An aspartate, the only acidic residue on the strands of this site, lies amid small polar side chains and flanking loops. The target is a carboxypeptidase-like regulatory domain-containing protein from Nocardiopsaceae, possibly just one domain of it, and the binder is an antibody Fv. Every structure and binding effect here is computed, not measured.

Target sequence: MTAITGTVYDSSGQPVEGVNIQWSSNEDPPVSSHERGSRTIDDGSYRLVLHRGSWDVHGTKDGTGTEVETVVLGADDAVVDLHFP

Starting design: VH: QVQLVQSGSELKKPGASVKVSCKASGYTFTSYGINWVRQAPGQGLEWMGWINTYTGTPTYAQGFTGRFVFSLDTSVSTAYLQISSLKAEDTAVYYCARDPVASHGIGPSFHGMDVWGQGTTVTVSS VL: DIQMTQSPSTLSASVGDRVTITCRASQSIYKYLAWYQQKPGKAPKLLIYKASNLQSGVPSRFSGSGSGTEFTLTISSLQPDDFATYYCQQLFVWPTTFGQGTKLEIK

Folding the sequences together gives this model.
Amino acid sequence: MTAITGTVYDSSGQPVEGVNIQWSSNEDPPVSSHERGSRTIDDGSYRLVLHRGSWDVHGTKDGTGTEVETVVLGADDAVVDLHFP
Amino acid sequence: QVQLVQSGSELKKPGASVKVSCKASGYTFTSYGINWVRQAPGQGLEWMGWINTYTGTPTYAQGFTGRFVFSLDTSVSTAYLQISSLKAEDTAVYYCARDPVASHGIGPSFHGMDVWGQGTTVTVSS
Amino acid sequence: DIQMTQSPSTLSASVGDRVTITCRASQSIYKYLAWYQQKPGKAPKLLIYKASNLQSGVPSRFSGSGSGTEFTLTISSLQPDDFATYYCQQLFVWPTTFGQGTKLEIK
Repeated sequence: MTAITGTVYDSSGQPVEGVNIQWSSNEDPPVSSHERGSRTIDDGSYRLVLHRGSWDVHGTKDGTGTEVETVVLGADDAVVDLHFP
Repeated sequence: QVQLVQSGSELKKPGASVKVSCKASGYTFTSYGINWVRQAPGQGLEWMGWINTYTGTPTYAQGFTGRFVFSLDTSVSTAYLQISSLKAEDTAVYYCARDPVASHGIGPSFHGMDVWGQGTTVTVSS
Repeated sequence: DIQMTQSPSTLSASVGDRVTITCRASQSIYKYLAWYQQKPGKAPKLLIYKASNLQSGVPSRFSGSGSGTEFTLTISSLQPDDFATYYCQQLFVWPTTFGQGTKLEIK
């Protein structure tokens, strides 16, 4: 199990609190996860713990979404920042 | 083996209430979220919302935030949809449907809905 | 909310035909689109997830393609069992939304 951490920014570059972090396995078949989900805190940061492998990650809030970032989780934790358009 | 079995069709009068059950079997109920989908006669599919079966926390689409309540009884692996103050416009088939990948996330997965209940027809007529 | 528009609304075709059904999103949904088949009186059946991935147990004559705002479902050689209504669904943001459906009828 390895962590993805990062910060979510709005279109003006400011951190965004309360963003729901969504993830999806890129494996075929998809790999299940028991991660309870993650929501950005007051500094816009989040943490998500997943199995090694390829994952798509994006944030959602108020019916809008950030770009999707693909991350290949290995032995080391990854930093993935997300931006609303 | 994985299945969702819904309660039988209901005929109701305006103003009544209905509670539709959706019993899961063949998998760990609390690991997979449950969606509720409505289909009015001759119409398309409409997502009503989703319930996190691990936390019991519902999320409702706009338009379903009033008279519609999602709930669970995890001891019998069952999700419920309750509709109060029934109106003729509530006449529809109501489906429950499961996320296809185990996740405790805050909404439906990116993967759609792989297992559906057979549907429960609710008819509201004077 | 993201609007999903399917075309055509109704399609007439013969067994053996190659058919395509198009789904367009009002804004980019990347690849997060599913396709469903529904027959009268039955629940929908998942065919395709993440735009192009074939769900287990679905015949290989079904395929999906597209990303961003334009997506297609293709049936390479239509079989009698394929006459149904087809729906797309975006799963990028919530509320998740369906297209209005495409009814595939026998000619």

Numbering is sequential along each chain. At the start, heavy-chain CDR-H3 reaches across target N20 to R36, while the light chain surrounds the aspartate, target D56, and covers target V68. Each variant is built on and compared with the template, the best design so far.

With heavy-chain F110→Q in CDR-H3, predicted affinity increases. The phenylalanine lies against target Q22, W23, S24 and H58, whereas glutamine rests only on S24, which heavy-chain H111 now also packs against. This largely polar patch may suit an amide better than a hydrophobic ring. The variant becomes the template.

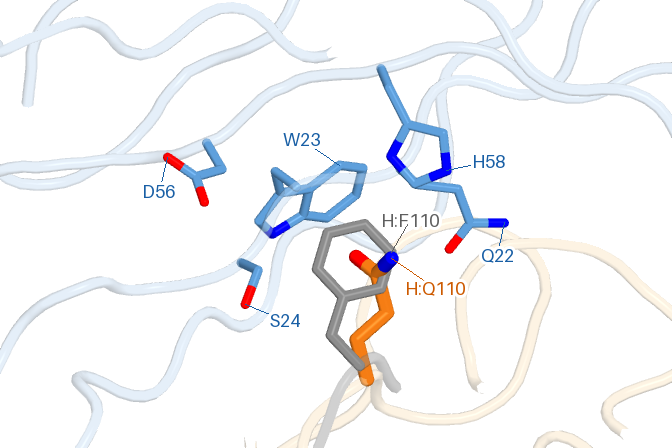
Heavy-chain F110→Q near target Q22, S24 and H58, with the old side chain gray, the new one orange and target residues blue. In every panel, a dashed line is a polar contact in that particular model; the discussion ignores those that don't recur across predictions.

Heavy-chain S31→D in CDR-H1 and light-chain K31→R in CDR-L1 together improve predicted binding. The aspartate brushes target H34, where serine had no steady contact, and arginine keeps the lysine's hydrogen bond to target N26 and salt bridge with D56. Heavy-chain S103 also gains a backbone hydrogen bond with target S33. Neither mutation can take the credit alone, and both enter the template.

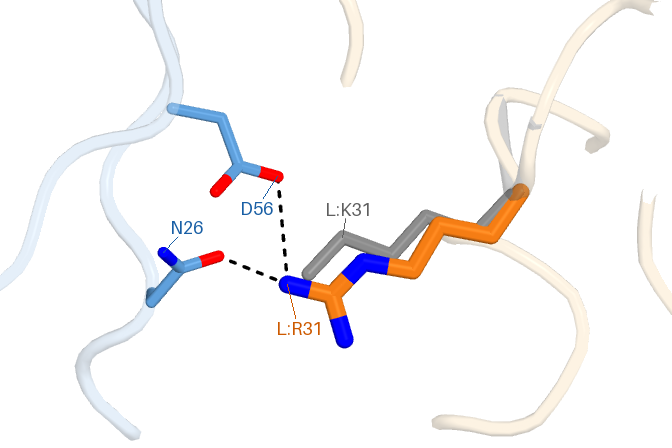
Light-chain K31→R beside target N26 and D56.

Combining heavy-chain H104→R and G105→Y with light-chain K50→T and F92→L sends computed binding far down. No reliable pose emerges. In the template, heavy-chain H104 and G105 hydrogen-bond to target H34 and E35, light-chain K50 (CDR-L2) bonds to target S24, S25, N26 and D56, and light-chain F92 (CDR-L3) covers target H58, G65 and V68. Any of these could be the critical position.

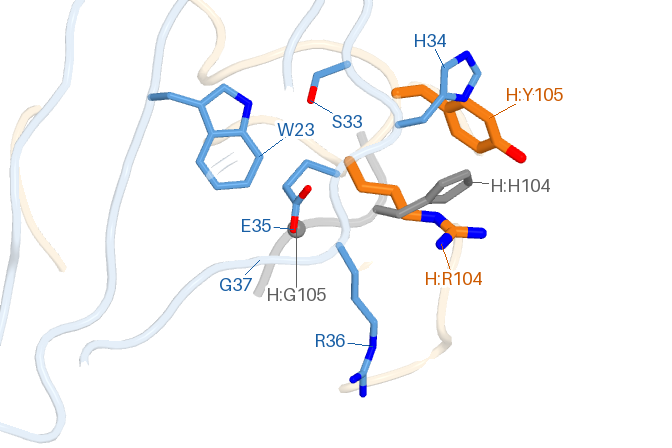
Heavy-chain H104→R and G105→Y by target H34, E35 and R36.

The variant carrying heavy-chain Q110→T and light-chain W94→Y, in CDR-L3, is predicted to bind more weakly. Threonine hydrogen-bonds to target S24, but tyrosine gives up the tryptophan's packing on target N20 and Q22 and only grazes G63. The lost indole surface may outweigh the new bond.

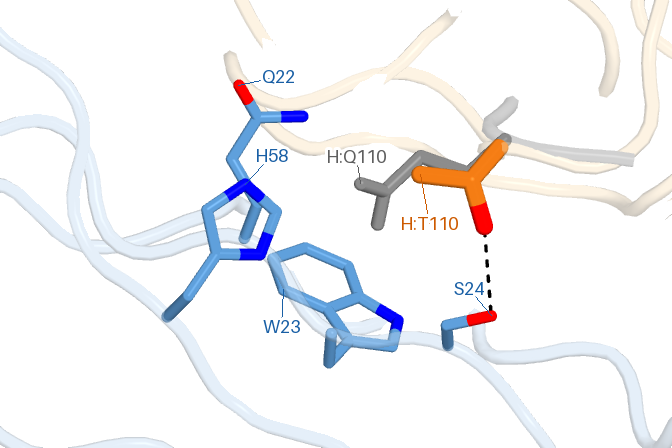
Heavy-chain Q110→T near target Q22, S24 and H58.

For light-chain Y30→N in CDR-L1 plus Y49→L in the framework, predicted affinity decreases sharply. Asparagine still touches target V68, but leucine loses the tyrosine's contact with target P30, and heavy-chain H104 loses its hydrogen bonds to target H34. Aromatic rings pack well on proline, so that contact may help seat the antibody.

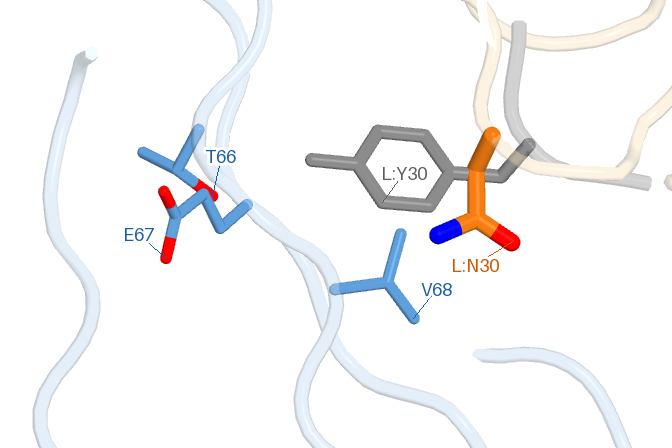
Light-chain Y30→N next to target E67 and V68.

Heavy-chain S103→G and G105→D, with light-chain Y32→N and V93→A, greatly reduce predicted binding. The CDR-H3 backbone bonds to target S33 and E35 disappear. The smaller light-chain residues barely reach target V68 and T60, and the tyrosine's hydrogen bond to target D56 is gone. Both chains seem to lose their close fit.

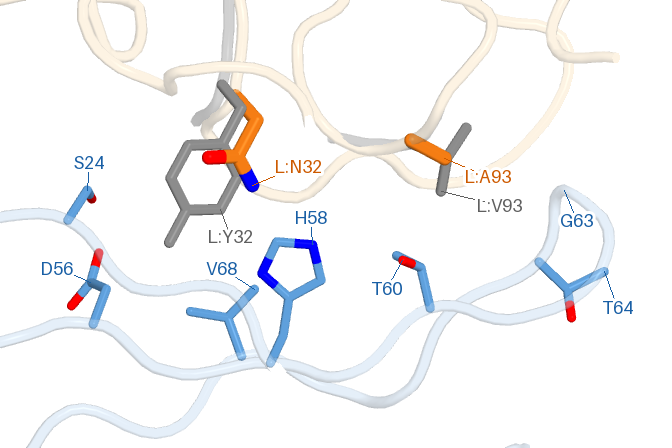
Light-chain V93→A and Y32→N among target D56, T60 and V68.

When heavy-chain D31→Y and G105→D join light-chain Y30→F and R31→L, computed binding goes down steeply. The complex cannot be placed with confidence. Leucine cannot reproduce the arginine's salt bridge with target D56, and aspartate replaces a glycine bonded to the backbone of the acidic target E35. Both are plausible costs, though neither is isolated.

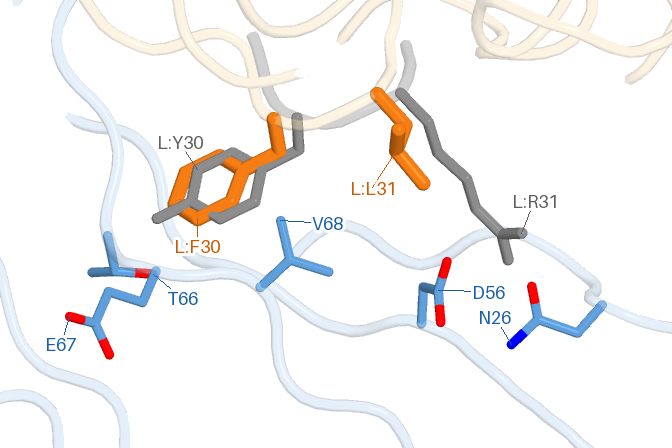
Light-chain Y30→F and R31→L near target N26, D56 and V68.

A CDR-H3 bearing heavy-chain H104→G, I106→G, Q110→T and H111→D lowers predicted affinity. New hydrogen bonds form to target W23 and S24, but the histidines' packing on target H34, R36 and P30 is lost, as is the isoleucine's on N20. Extra hydrogen bonds apparently do not repay the missing side-chain surface.

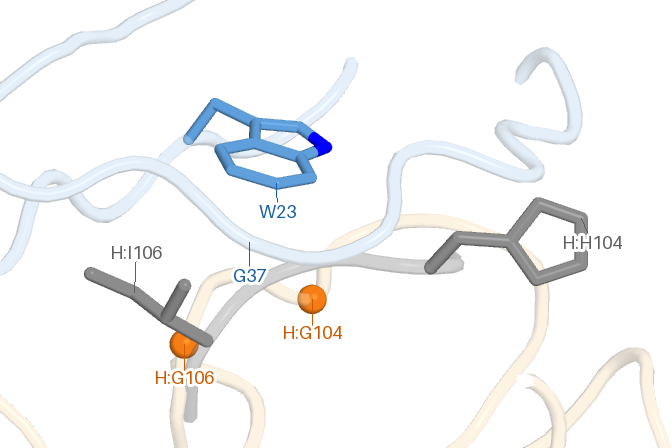
Heavy-chain H104→G and I106→G near target W23 and G37, with the old binder laid onto the new pose.

With heavy-chain D31→W, V101→W and H104→D plus light-chain K50→Y, the antibody is predicted to bind far more weakly. The aspartate gains a salt bridge with target R36, and the tryptophans lie on target H34 and S32. However, the histidine's bonds to target H34, the CDR-H3 backbone bonds to target S32 and S33, and the lysine's salt bridge with target D56 all vanish. One new charge pair does not rescue the combination.

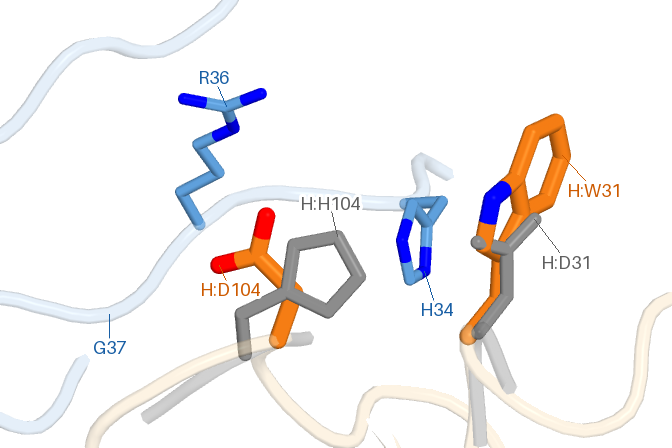
Heavy-chain H104→D and D31→W near target H34 and R36, with the old binder laid onto the new pose.

Light-chain V93→Y, alone in CDR-L3, reduces predicted binding. Valine nestles against target T60, G63 and T64, while tyrosine only skims G63, and neighboring light-chain F92 loses its backbone bond to target H58. The ring is probably too large for this spot.

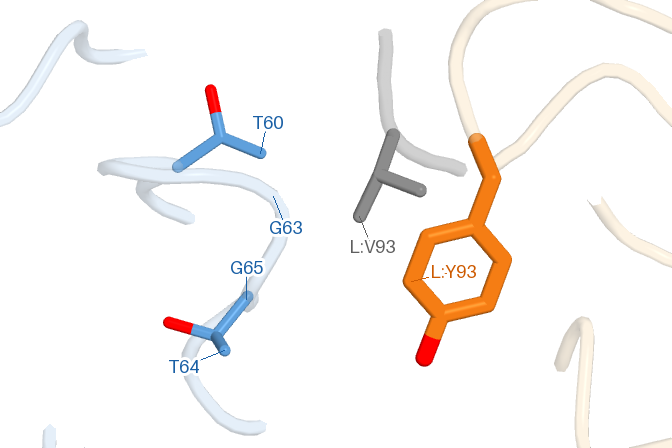
Light-chain V93→Y beside target T60, G63 and T64.

After heavy-chain I106→Q in CDR-H3, predicted binding is essentially unchanged. Glutamine touches target N20 more lightly than isoleucine does, and heavy-chain Q110 settles onto target S24. Hydrophobic packing here seems dispensable, but the template keeps its isoleucine.

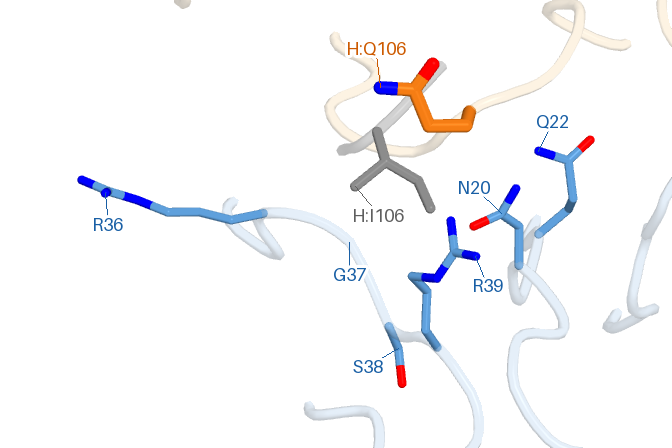
Heavy-chain I106→Q near target N20, Q22 and R36.

Heavy-chain V101→T and H104→Y, together with light-chain Y30→H and F92→S, make computed binding fall a long way. There is no dependable pose to inspect. The original residues pack on target P30, H34, V68 and H58, so the mutations alter widely separated supports, and the cause cannot be pinned down.

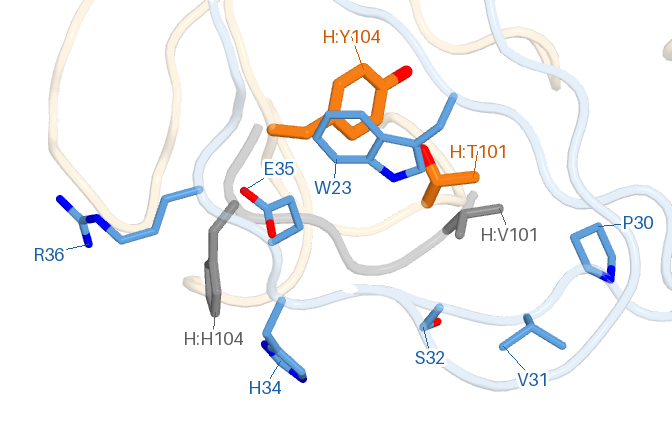
Heavy-chain H104→Y and V101→T near target P30, S32 and H34, with the variant laid onto the earlier design's pose.

Pairing light-chain F92→R with W94→F decreases predicted affinity markedly. Arginine hydrogen-bonds to target H58 and T66 but no longer covers G65 and V68, and the new phenylalanine misses the tryptophan's partners, target N20 and Q22. Heavy-chain H104 also loses its bonds to target H34. Broad aromatic coverage from CDR-L3 may steady the whole interface.

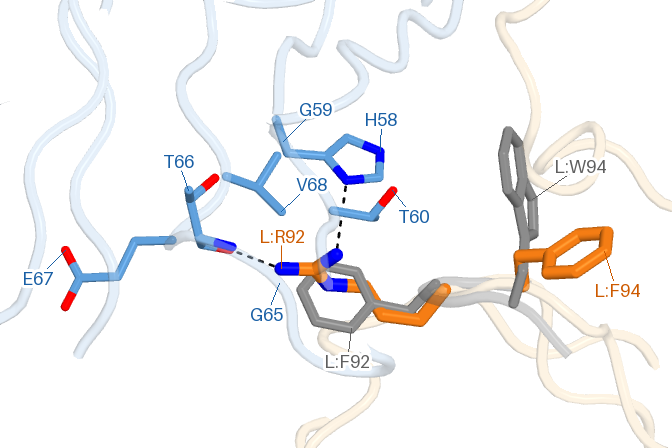
Light-chain F92→R and W94→F around target H58, T66 and V68.

For heavy-chain H111→A with light-chain K50→L, predicted binding is strongly reduced. Neither replacement keeps a steady contact, and the pose shifts. The histidine and lysine converge on target S24 and S25, with the lysine also reaching N26 and D56. Nonpolar side chains cannot supply their hydrogen bonds, which likely help anchor the antibody.

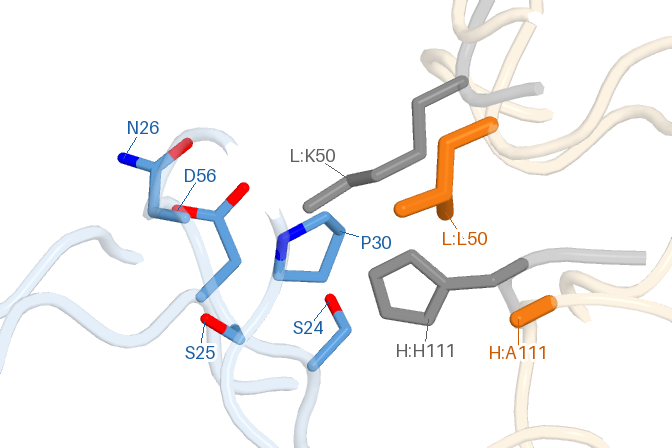
Light-chain K50→L and heavy-chain H111→A by target S24, S25, N26 and D56.

With heavy-chain T57→E in CDR-H2, heavy-chain P100→S and I106→N in CDR-H3, and light-chain Y32→F in CDR-L1, computed binding goes up greatly. Heavy-chain N106 hydrogen-bonds through its backbone to target N20 and Q22. The phenylalanine gives up the hydroxyl's bond to target D56 but packs on D56 and H58 as well as V68. Heavy-chain positions 57 and 100 make no steady contact before or after, although removing a proline might let CDR-H3 resettle. The gain belongs to the set, which becomes the template.

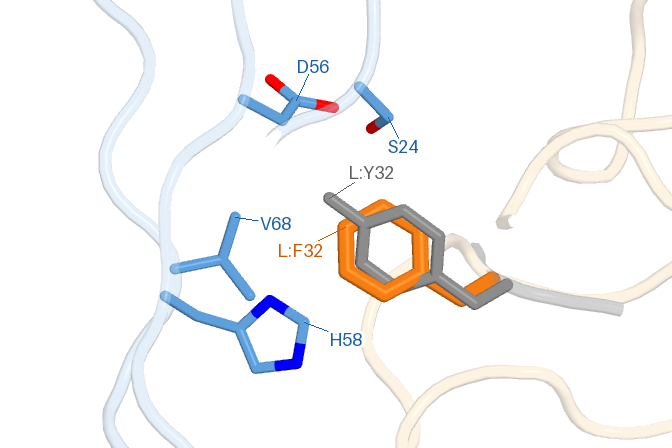
Light-chain Y32→F against target D56, H58 and V68.

On that template, light-chain K50→R in CDR-L2 is predicted to bind more weakly. Arginine keeps the salt bridge with target D56 and the hydrogen bonds to S24 and N26, but loses those to the backbone of S24 and S25. Charge alone seems insufficient, and lysine's compact tip probably fits these backbone groups better.

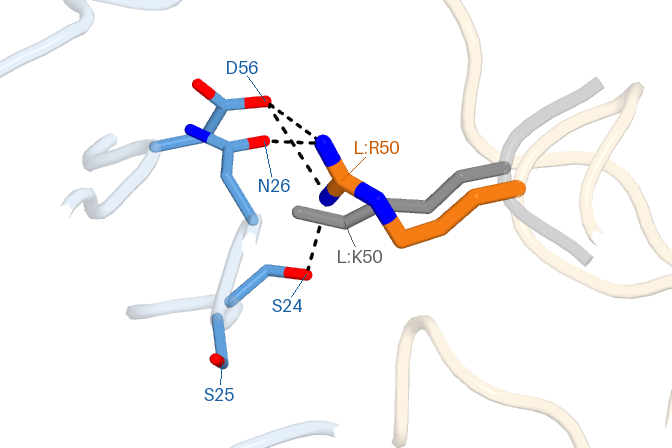
Light-chain K50→R among target S24, S25, N26 and D56.

The best design overall carries heavy-chain S31→D, T57→E, P100→S, I106→N and F110→Q with light-chain K31→R and Y32→F. It is predicted to bind far more tightly than the start, with a confidently modelled interface.

Final design: VH: QVQLVQSGSELKKPGASVKVSCKASGYTFTDYGINWVRQAPGQGLEWMGWINTYTGEPTYAQGFTGRFVFSLDTSVSTAYLQISSLKAEDTAVYYCARDSVASHGNGPSQHGMDVWGQGTTVTVSS VL: DIQMTQSPSTLSASVGDRVTITCRASQSIYRFLAWYQQKPGKAPKLLIYKASNLQSGVPSRFSGSGSGTEFTLTISSLQPDDFATYYCQQLFVWPTTFGQGTKLEIK

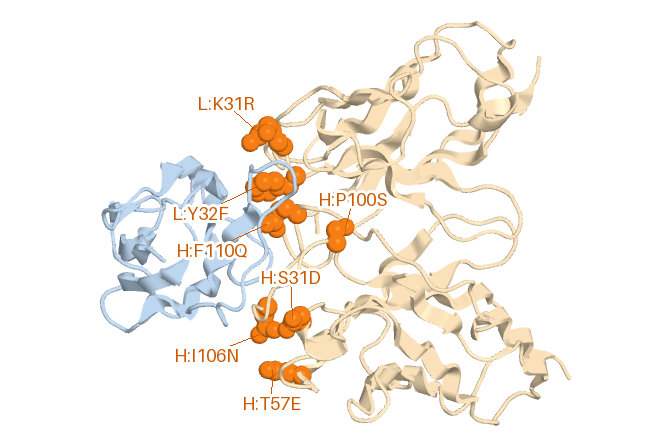
The whole final complex, with the target pale blue, the binder pale orange and side chains that differ from the start as orange spheres.

The predictions favor a polar core around target S24, N26 and D56: lysine specifically at light-chain 50, a positive residue at light-chain 31, histidine at heavy-chain 111, and glutamine over phenylalanine at heavy-chain 110. Beside it, they favor aromatic cover of target H58 and V68 from light-chain 30, 32 and 92, and of target P30 from light-chain Y49, with compact valine at light-chain 93 and tryptophan retained at 94. Along target S33 to R36, the favored CDR-H3 keeps heavy-chain H104 and G105 and their hydrogen bonds to the target backbone.

Single mutations argue against arginine at light-chain 50 and tyrosine at light-chain 93. Combined mutations argue, less directly, against making the core nonpolar, crowding heavy-chain 105, or trading broad packing for an isolated hydrogen bond or salt bridge.